# Redesigning an antibody against a USP8_dimer domain-containing protein

The target is a USP8_dimer domain-containing protein from Panagrellus redivivus.

Target sequence: MPLIKVCQSLDSLYNIAMAYLTEKDIEKAFGYFLRFVDAVVEQLPKHPNYSSITPEYNDKLCRRTIHAISTAEKLKTEIFKSYCS

Starting antibody Fv, with heavy (HC) and light (LC) chains each numbered sequentially: VH: EVQLQESGPSLVKPSQTLSLTCSVTGDSMTRPFWSWIRKFPGNKLEYMGYIMNPGYTYYHPSLKSRISITRDTSKNQHYLQLSSVTTEDTATYYCANIALSYWGEGTLVTVSA VL: DIVLTQSPATLSVTPGDSVSLSCRASQSVNEILHWYQQKSHESPRLLIKYASERMSGIPSRFSGSGSGTDFTLSINSVETEDFGMYFCQQDNKLPYTFGGGTKLEIK

A model of the two together, with the target as the first chain:
Amino acid sequence: MPLIKVCQSLDSLYNIAMAYLTEKDIEKAFGYFLRFVDAVVEQLPKHPNYSSITPEYNDKLCRRTIHAISTAEKLKTEIFKSYCS
Amino acid sequence: EVQLQESGPSLVKPSQTLSLTCSVTGDSMTRPFWSWIRKFPGNKLEYMGYIMNPGYTYYHPSLKSRISITRDTSKNQHYLQLSSVTTEDTATYYCANIALSYWGEGTLVTVSA
Amino acid sequence: DIVLTQSPATLSVTPGDSVSLSCRASQSVNEILHWYQQKSHESPRLLIKYASERMSGIPSRFSGSGSGTDFTLSINSVETEDFGMYFCQQDNKLPYTFGGGTKLEIK
């Protein structure tokens, strides 16, 4: 799969997570944020052309990854409370 | 809950390599990104770098020639090595996740001639 | 590098006072600005993410505001447990940077 298609899939995952977050579907948002993080961390570095990612796009990925992790942490707490309270 | 704990020697001589270990326990849904931060005397904080995986690290430009961050996922540990230390490297060293929401307790490392 | 300038450097108050701590960035960090508390002999504690998002377990007397280059942490009715150092931090652009800190101390 071409690197550009991998990057488009990452953008799509993040945008889907954001859409569910906006709709307050916190369980789906949580799932998509975790899938995004896994794709950035475990999948993207394995691509043969990974070194061709521009510094600008990599910076965007880092910002989105930090946000996805931070939001997933918050959502995990909210989901736990909804089942245990 | 994620818990992080730094370990390593508290005293290092100039020109030697500072080596620290961060041990991670607890629920780690965001396990892939780990950071090192240090706090100098006088309360100045410096973000030193992060590791995502062996081929994807970031190092602060001022440290780039001297720093190495590695990990062992089978032990839930990540490591900091800082070579050729001087007294200016005396600081409290922290490990944290990349979002900086979970921090270790910190370990004071003194570099003394 | 993005420089974060915190003011004042020291703020001496009596418990019950309300205070505002300033963090100014040398270039826009959008809303990607975070606030930490660090008490003596403790690690930093995350208070506010993304300028205004209070973390779970942080008392409601803490609030954050701002965007771009000008950010404020407000503490309404300071309690004795609030004394310590406060840092802002940005991760909008590498290298990630911290402000120089504001010391909140008892008058």

All structures, and each change's effect on binding, are computed rather than measured.

## HC A99->I / LC D91->N / LC Y96->M

HC A99 grazes target I66, I69 and S70, while LC D91 and Y96 rest against target I66. Changing all three is expected to hurt badly. No reliable pose emerges, so contacts cannot single out a culprit.

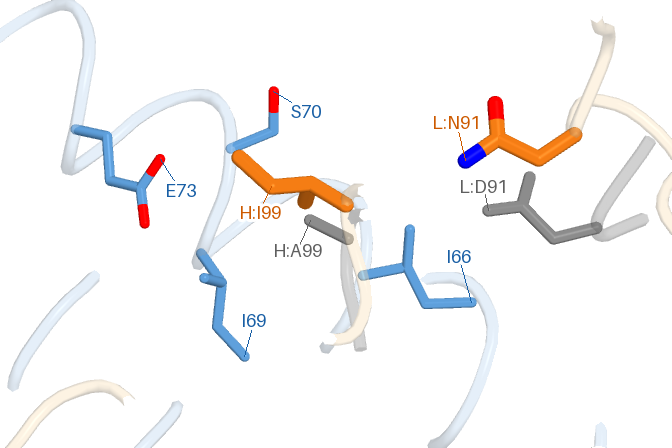
HC A99->I / LC D91->N near target I66, I69, S70 and E73, with old side chains gray, new ones orange and target residues blue. In every panel, a dashed line is a polar contact in that particular model; the description keeps to bonds found in a majority of the models.

## HC G55->R

HC G55 makes no consistent contact with the target. With arginine here, predicted affinity increases, and the design becomes the incumbent.

The arginine lies against target P45 and Y50 and hydrogen-bonds to the backbone of P45 and H47. Reaching surface that glycine cannot probably explains the gain. Elsewhere, HC R31 and M52 add packing, while HC N97 loses its hydrogen bond to target E73.

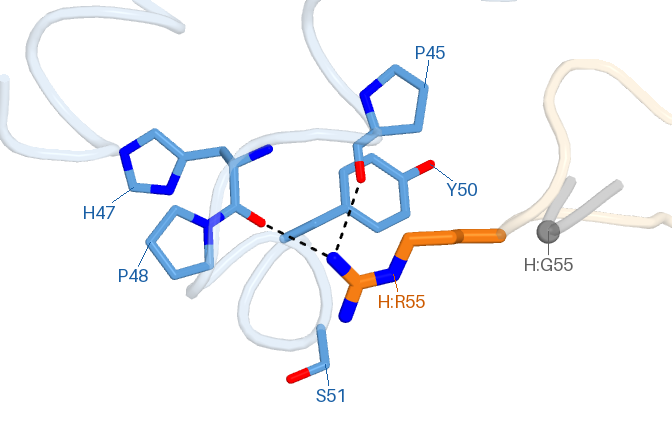
HC G55->R beside target P45, H47 and Y50.

## HC N53->T / HC P54->F / LC Y96->F

HC N53 hydrogen-bonds to target Y50 and the V40 backbone, and touches V41 and P45. HC P54 meets target P45, and LC Y96 meets target I66. The design ranks far worse.

Threonine keeps only the V41 contact, and HC F54 finds no steady partner, although LC F96 touches target C62 and I66. A loosened HC CDR2 loop is a plausible cause.

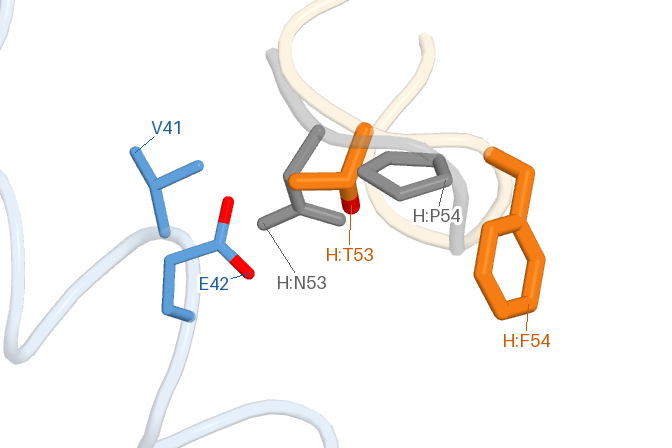
HC N53->T / HC P54->F near target V41 and E42, with the old binder overlaid on the new pose.

## LC E53->Q

LC E53 only brushes target K74. Removing its charge leaves predicted affinity about level, so the incumbent stays. Glutamine brushes the same lysine, suggesting that this charge pairing contributes little.

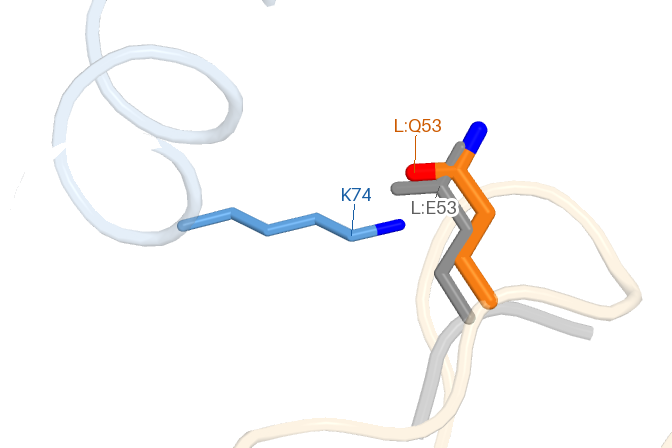
LC E53->Q beside target K74.

## HC T30->D / HC N97->V

HC T30 lightly touches target I69, as HC N97 does target E73. The design comes out far behind in the prediction, with no dependable pose. Aspartate might be repelled by E73, but its effect cannot be separated from valine's.

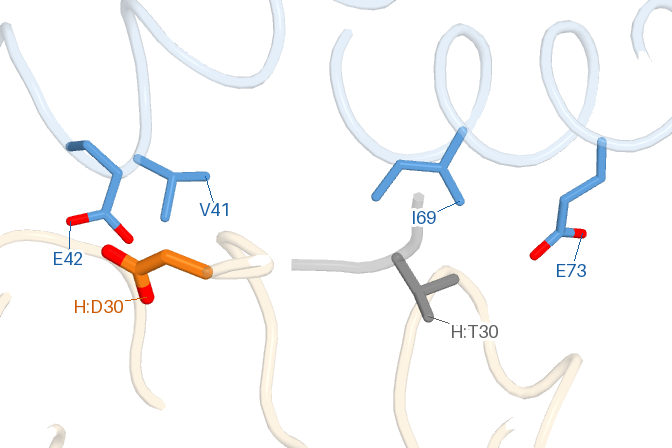
HC T30->D overlaid on the earlier pose, near target E42, I69 and E73.

## HC Y102->Q / LC L94->F / LC Y96->R

HC Y102 skims target E73, LC L94 skims target D59, and LC Y96 sits against target I66. This combination underperforms heavily in silico.

Glutamine remains peripheral and phenylalanine reaches target C62, but arginine hardly meets I66. Trading an aromatic ring for a charge beside that hydrophobic residue may be the main cost.

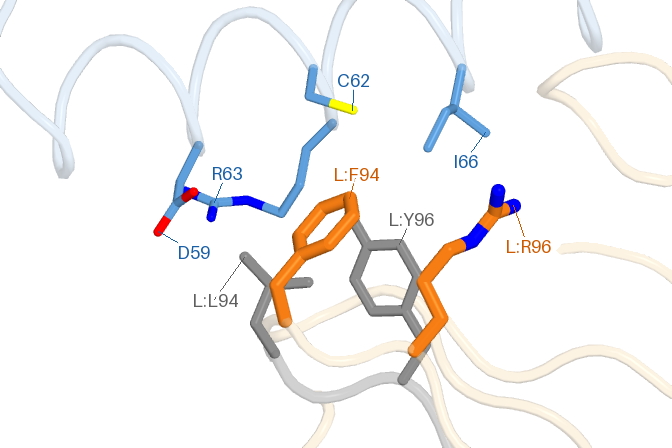
LC L94->F / LC Y96->R near target D59, C62, R63 and I66.

## LC Y96->N

Here LC Y96, in CDR3 against target I66, changes alone. Predicted affinity decreases sharply, and the complex cannot be placed with confidence. Tyrosine's bulk probably supports the interface or the neighboring loops, and its loss may have contributed to the earlier setbacks involving this position.

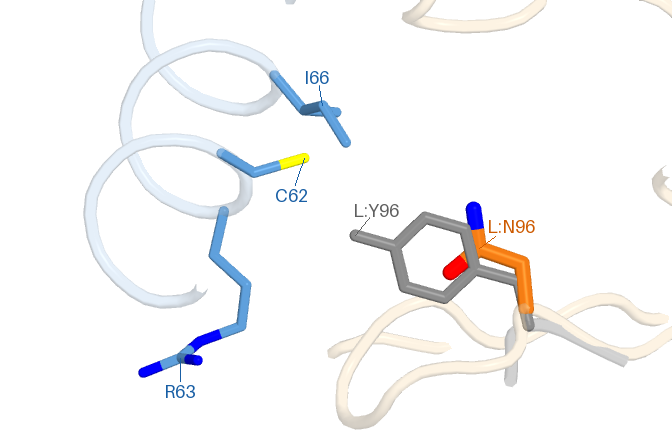
LC Y96->N near target C62, R63 and I66.

## HC Y50->R

HC Y50, in CDR2, leans on target C62. Arginine ranks far worse and yields no trustworthy pose. A flexible, charged chain is likely a poor substitute for a flat ring against this nonpolar spot.

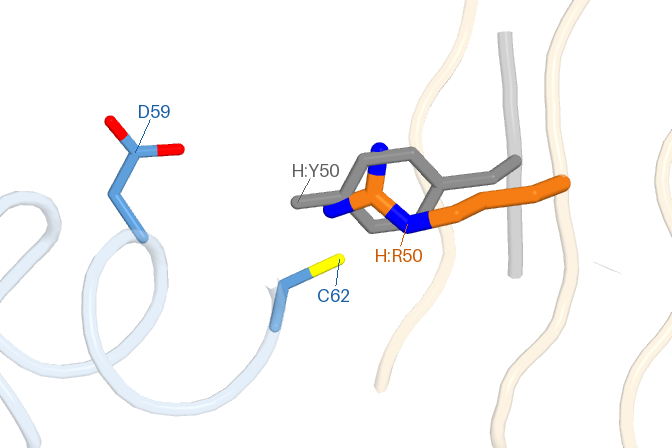
HC Y50->R near target D59 and C62.

## HC M29->G / HC Y56->R / LC I32->Y

HC M29 nestles among target F30, L34, A72, E73 and K76. HC Y56 touches target Y50 and N58 and hydrogen-bonds to D59, while LC I32 has no regular partner. The design outperforms the incumbent in silico and replaces it.

The pose shifts. Glycine's backbone hydrogen-bonds to target K76, and neighboring HC T30 engages target A72 and E73. HC R56 lies against target V40 and hydrogen-bonds to Y50 and N58, while LC Y32 meets target R63. Together these gains apparently outweigh the lost methionine packing.

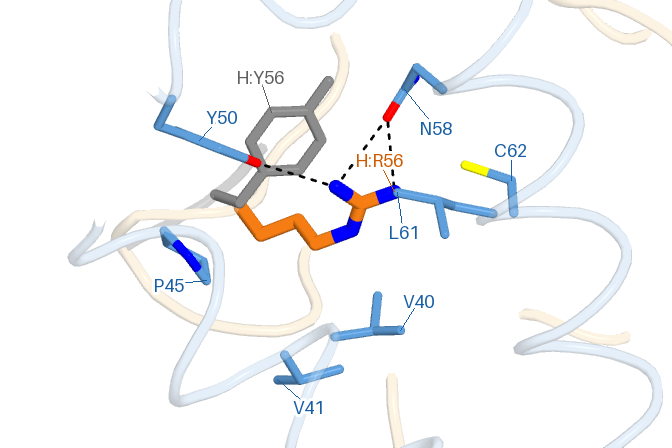
HC Y56->R near target V40, Y50 and N58, with the old binder overlaid on the new pose.

## HC R31->F / HC N53->S

HC R31 now forms salt bridges with target D38 and E42. HC N53 touches target V41 and hydrogen-bonds to E42. The paired change comes out ahead in the prediction and is carried forward.

Phenylalanine settles among target L34, V37, I69, A72 and E73, and serine hydrogen-bonds to the V41 backbone. Covering this largely hydrophobic helical patch may repay the lost salt bridges and the hydrogen bonds lost at HC G29 and T30, though serine could share the credit.

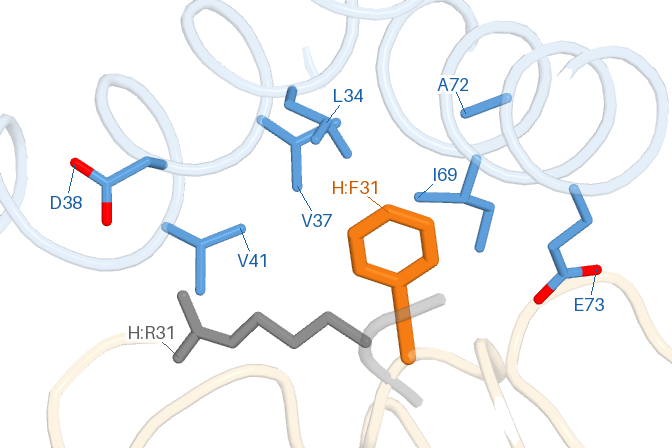
HC R31->F among target L34, V37, I69, A72 and E73.

## HC F31->R / HC R56->Y / LC Y32->I

HC F31 covers the hydrophobic patch, HC R56 bonds to target Y50 and N58, and LC Y32 touches target R63. Restoring their starting residues is expected to hurt greatly. No convincing pose remains, suggesting that the incumbent depends on at least one of the three.

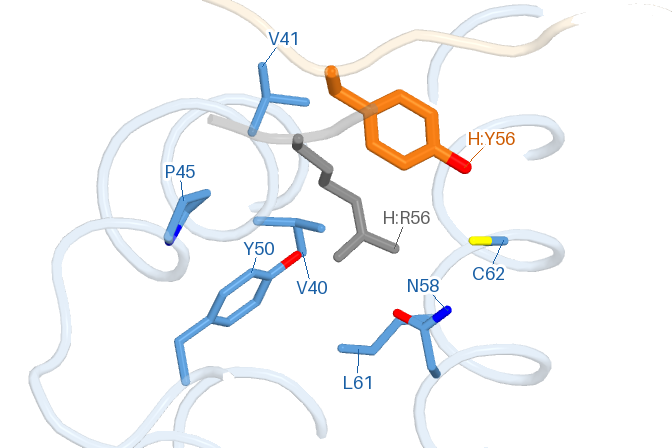
HC R56->Y near target V40, Y50 and N58.

## HC M52->W / LC Y32->W

HC M52 fits against target V41 and T65, and LC Y32 against target R63. With two tryptophans, the design ranks far worse and has no reliable pose. Crowding at the methionine site is one possibility, but this pair cannot establish it.

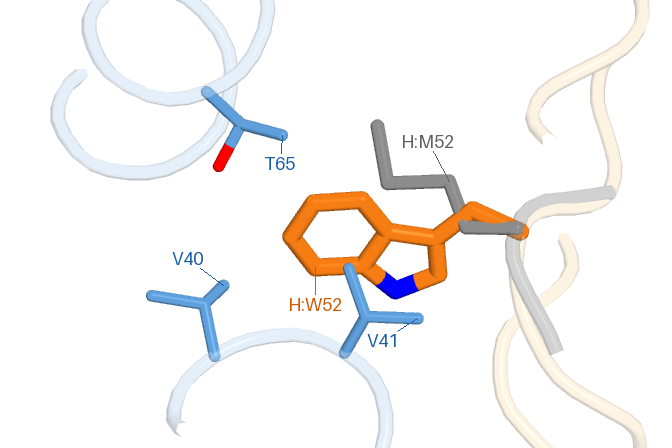
HC M52->W overlaid on the earlier pose, near target V40, V41 and T65.

## HC M52->Y

Now HC M52 alone changes, at its seat on target V41 and T65. Predicted affinity decreases steeply.

Tyrosine keeps V41 but leaves T65, touching target P45 and hydrogen-bonding to target Y50 instead. HC S53 loses its bond to the target backbone. Methionine's flexible shape seems to suit this space better than a rigid ring.

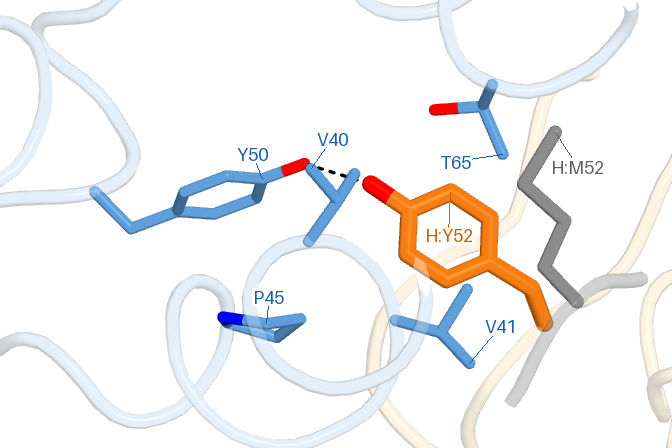
HC M52->Y near target V41, P45, Y50 and T65.

## HC G29->L

HC G29 has only glancing contact with target E73 and K76. Leucine ranks about the same and is not kept. It rests on E73, and HC T30 gains hydrogen bonds there, but HC F31 and S53 lose some packing, perhaps cancelling the benefit.

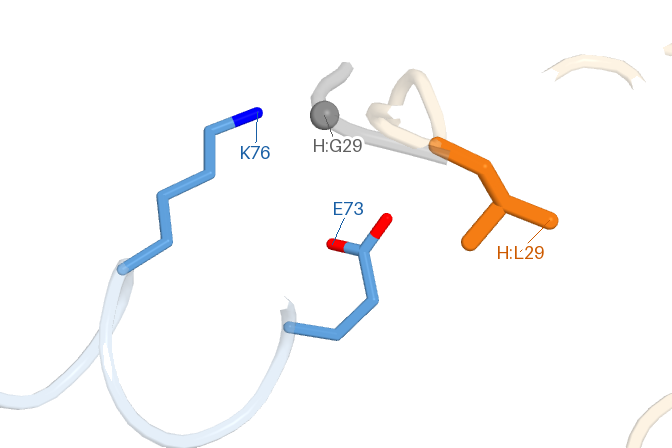
HC G29->L near target E73 and K76.

## LC Y32->W / LC D91->E

LC Y32 lies along target R63, while LC D91 grazes target R63 and I66. The prediction is roughly a tie, and the incumbent stays.

Tryptophan preserves the R63 contact, and glutamate reaches I66. Either aromatic ring appears acceptable, which points toward HC M52->W as the problem in the double-tryptophan design.

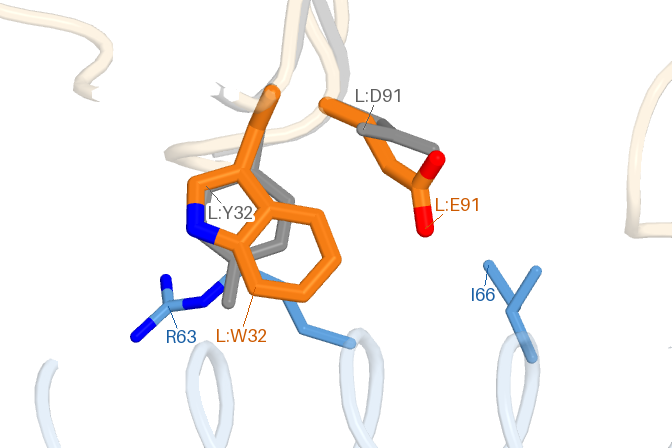
LC Y32->W / LC D91->E beside target R63 and I66.

## LC Y32->D

This change swaps the ring against target R63 for a short acid. It underperforms severely in silico.

Despite its opposite charge, aspartate forms no lasting contact with R63. LC N92 also loses its hydrogen bond to that arginine, and packing on target D59 and C62 is lost. The site seems to need reach and a broad surface more than charge.

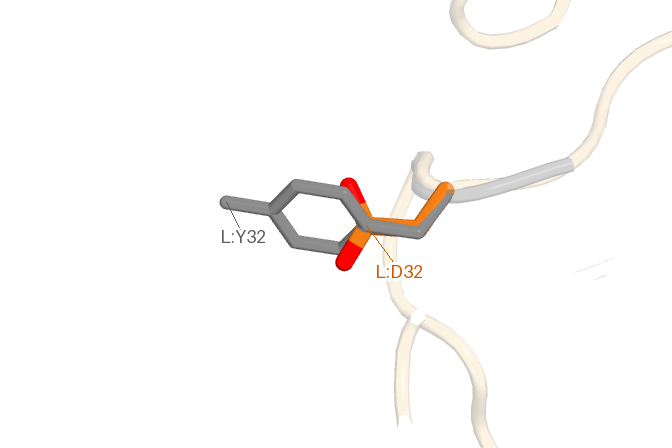
LC Y32->D, with the old binder overlaid on the new pose and no target residue close enough to draw.

## HC M52->V / HC A99->I

HC M52 contacts target V41 and T65, while HC A99 just reaches target I66 and S70. The design falls far behind in the prediction, without a credible pose. Valine may be too short, isoleucine too bulky, or both.

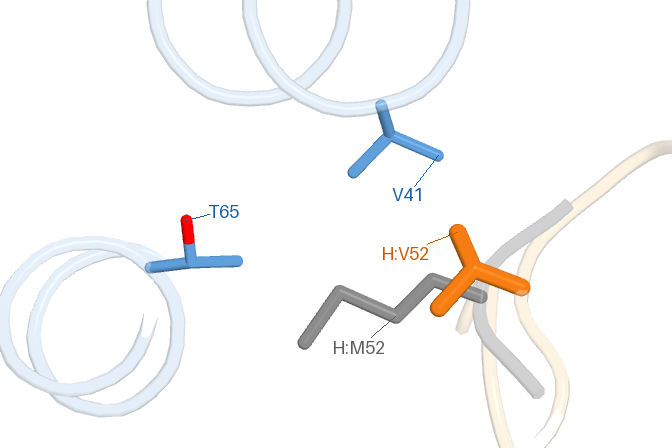
HC M52->V overlaid on the earlier pose, near target V41 and T65.

## HC A99->P / LC E53->L

HC A99 skims target I66 and S70, and LC E53 skims target K74. Replacing both ranks far worse. There is no dependable pose to explain why, though proline could distort HC CDR3.

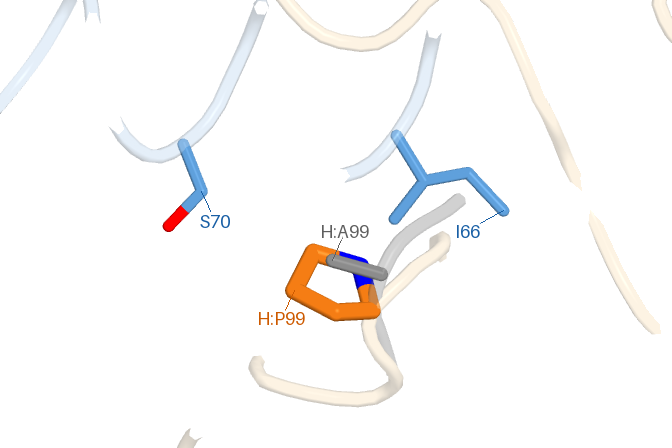
HC A99->P near target I66 and S70.

## The final design

The best design carries HC M29->G / HC R31->F / HC N53->S / HC G55->R / HC Y56->R / LC I32->Y. It ranks far better than the start, with a confidently predicted interface.

Final sequences: VH: EVQLQESGPSLVKPSQTLSLTCSVTGDSGTFPFWSWIRKFPGNKLEYMGYIMSPRRTYYHPSLKSRISITRDTSKNQHYLQLSSVTTEDTATYYCANIALSYWGEGTLVTVSA VL: DIVLTQSPATLSVTPGDSVSLSCRASQSVNEYLHWYQQKSHESPRLLIKYASERMSGIPSRFSGSGSGTDFTLSINSVETEDFGMYFCQQDNKLPYTFGGGTKLEIK

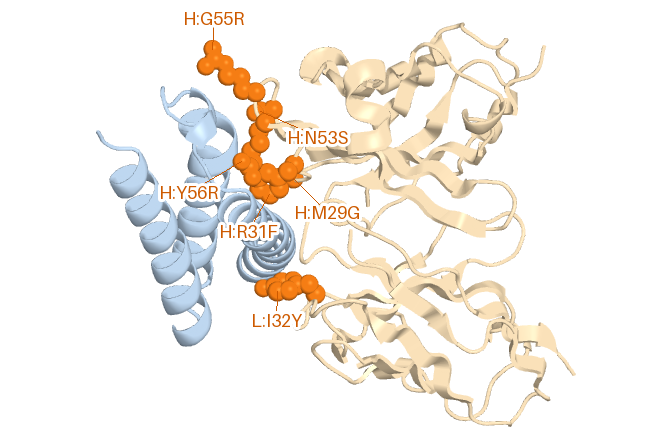
The final complex, with the target pale blue, the binder pale orange and changed side chains as orange spheres.

## What this target wants

The predictions favor hydrophobic coverage of the target's helices. HC F31 and F33 cover the patch around target V37 and I69, flexible HC M52 fits target V41 and T65, HC Y50 meets target C62, and HC I98 meets target I66.

Around that center, they favor small, polar HC S53 at the target V41 backbone, and long arginines at HC 55 and 56 reaching target P45, K46, Y50 and N58. An aromatic at LC 32 suits target R63, supported by backbone hydrogen bonds from LC N92 and L94 to target R63 and D59.

The clearest changes to avoid are HC Y50->R, HC M52->Y, LC Y32->D and LC Y96->N, each expected to hurt badly on its own. Keeping HC A99 also looks prudent, although it is only changed in combination. Glycine or leucine at HC 29, and glutamate or glutamine at LC 53, make little predicted difference.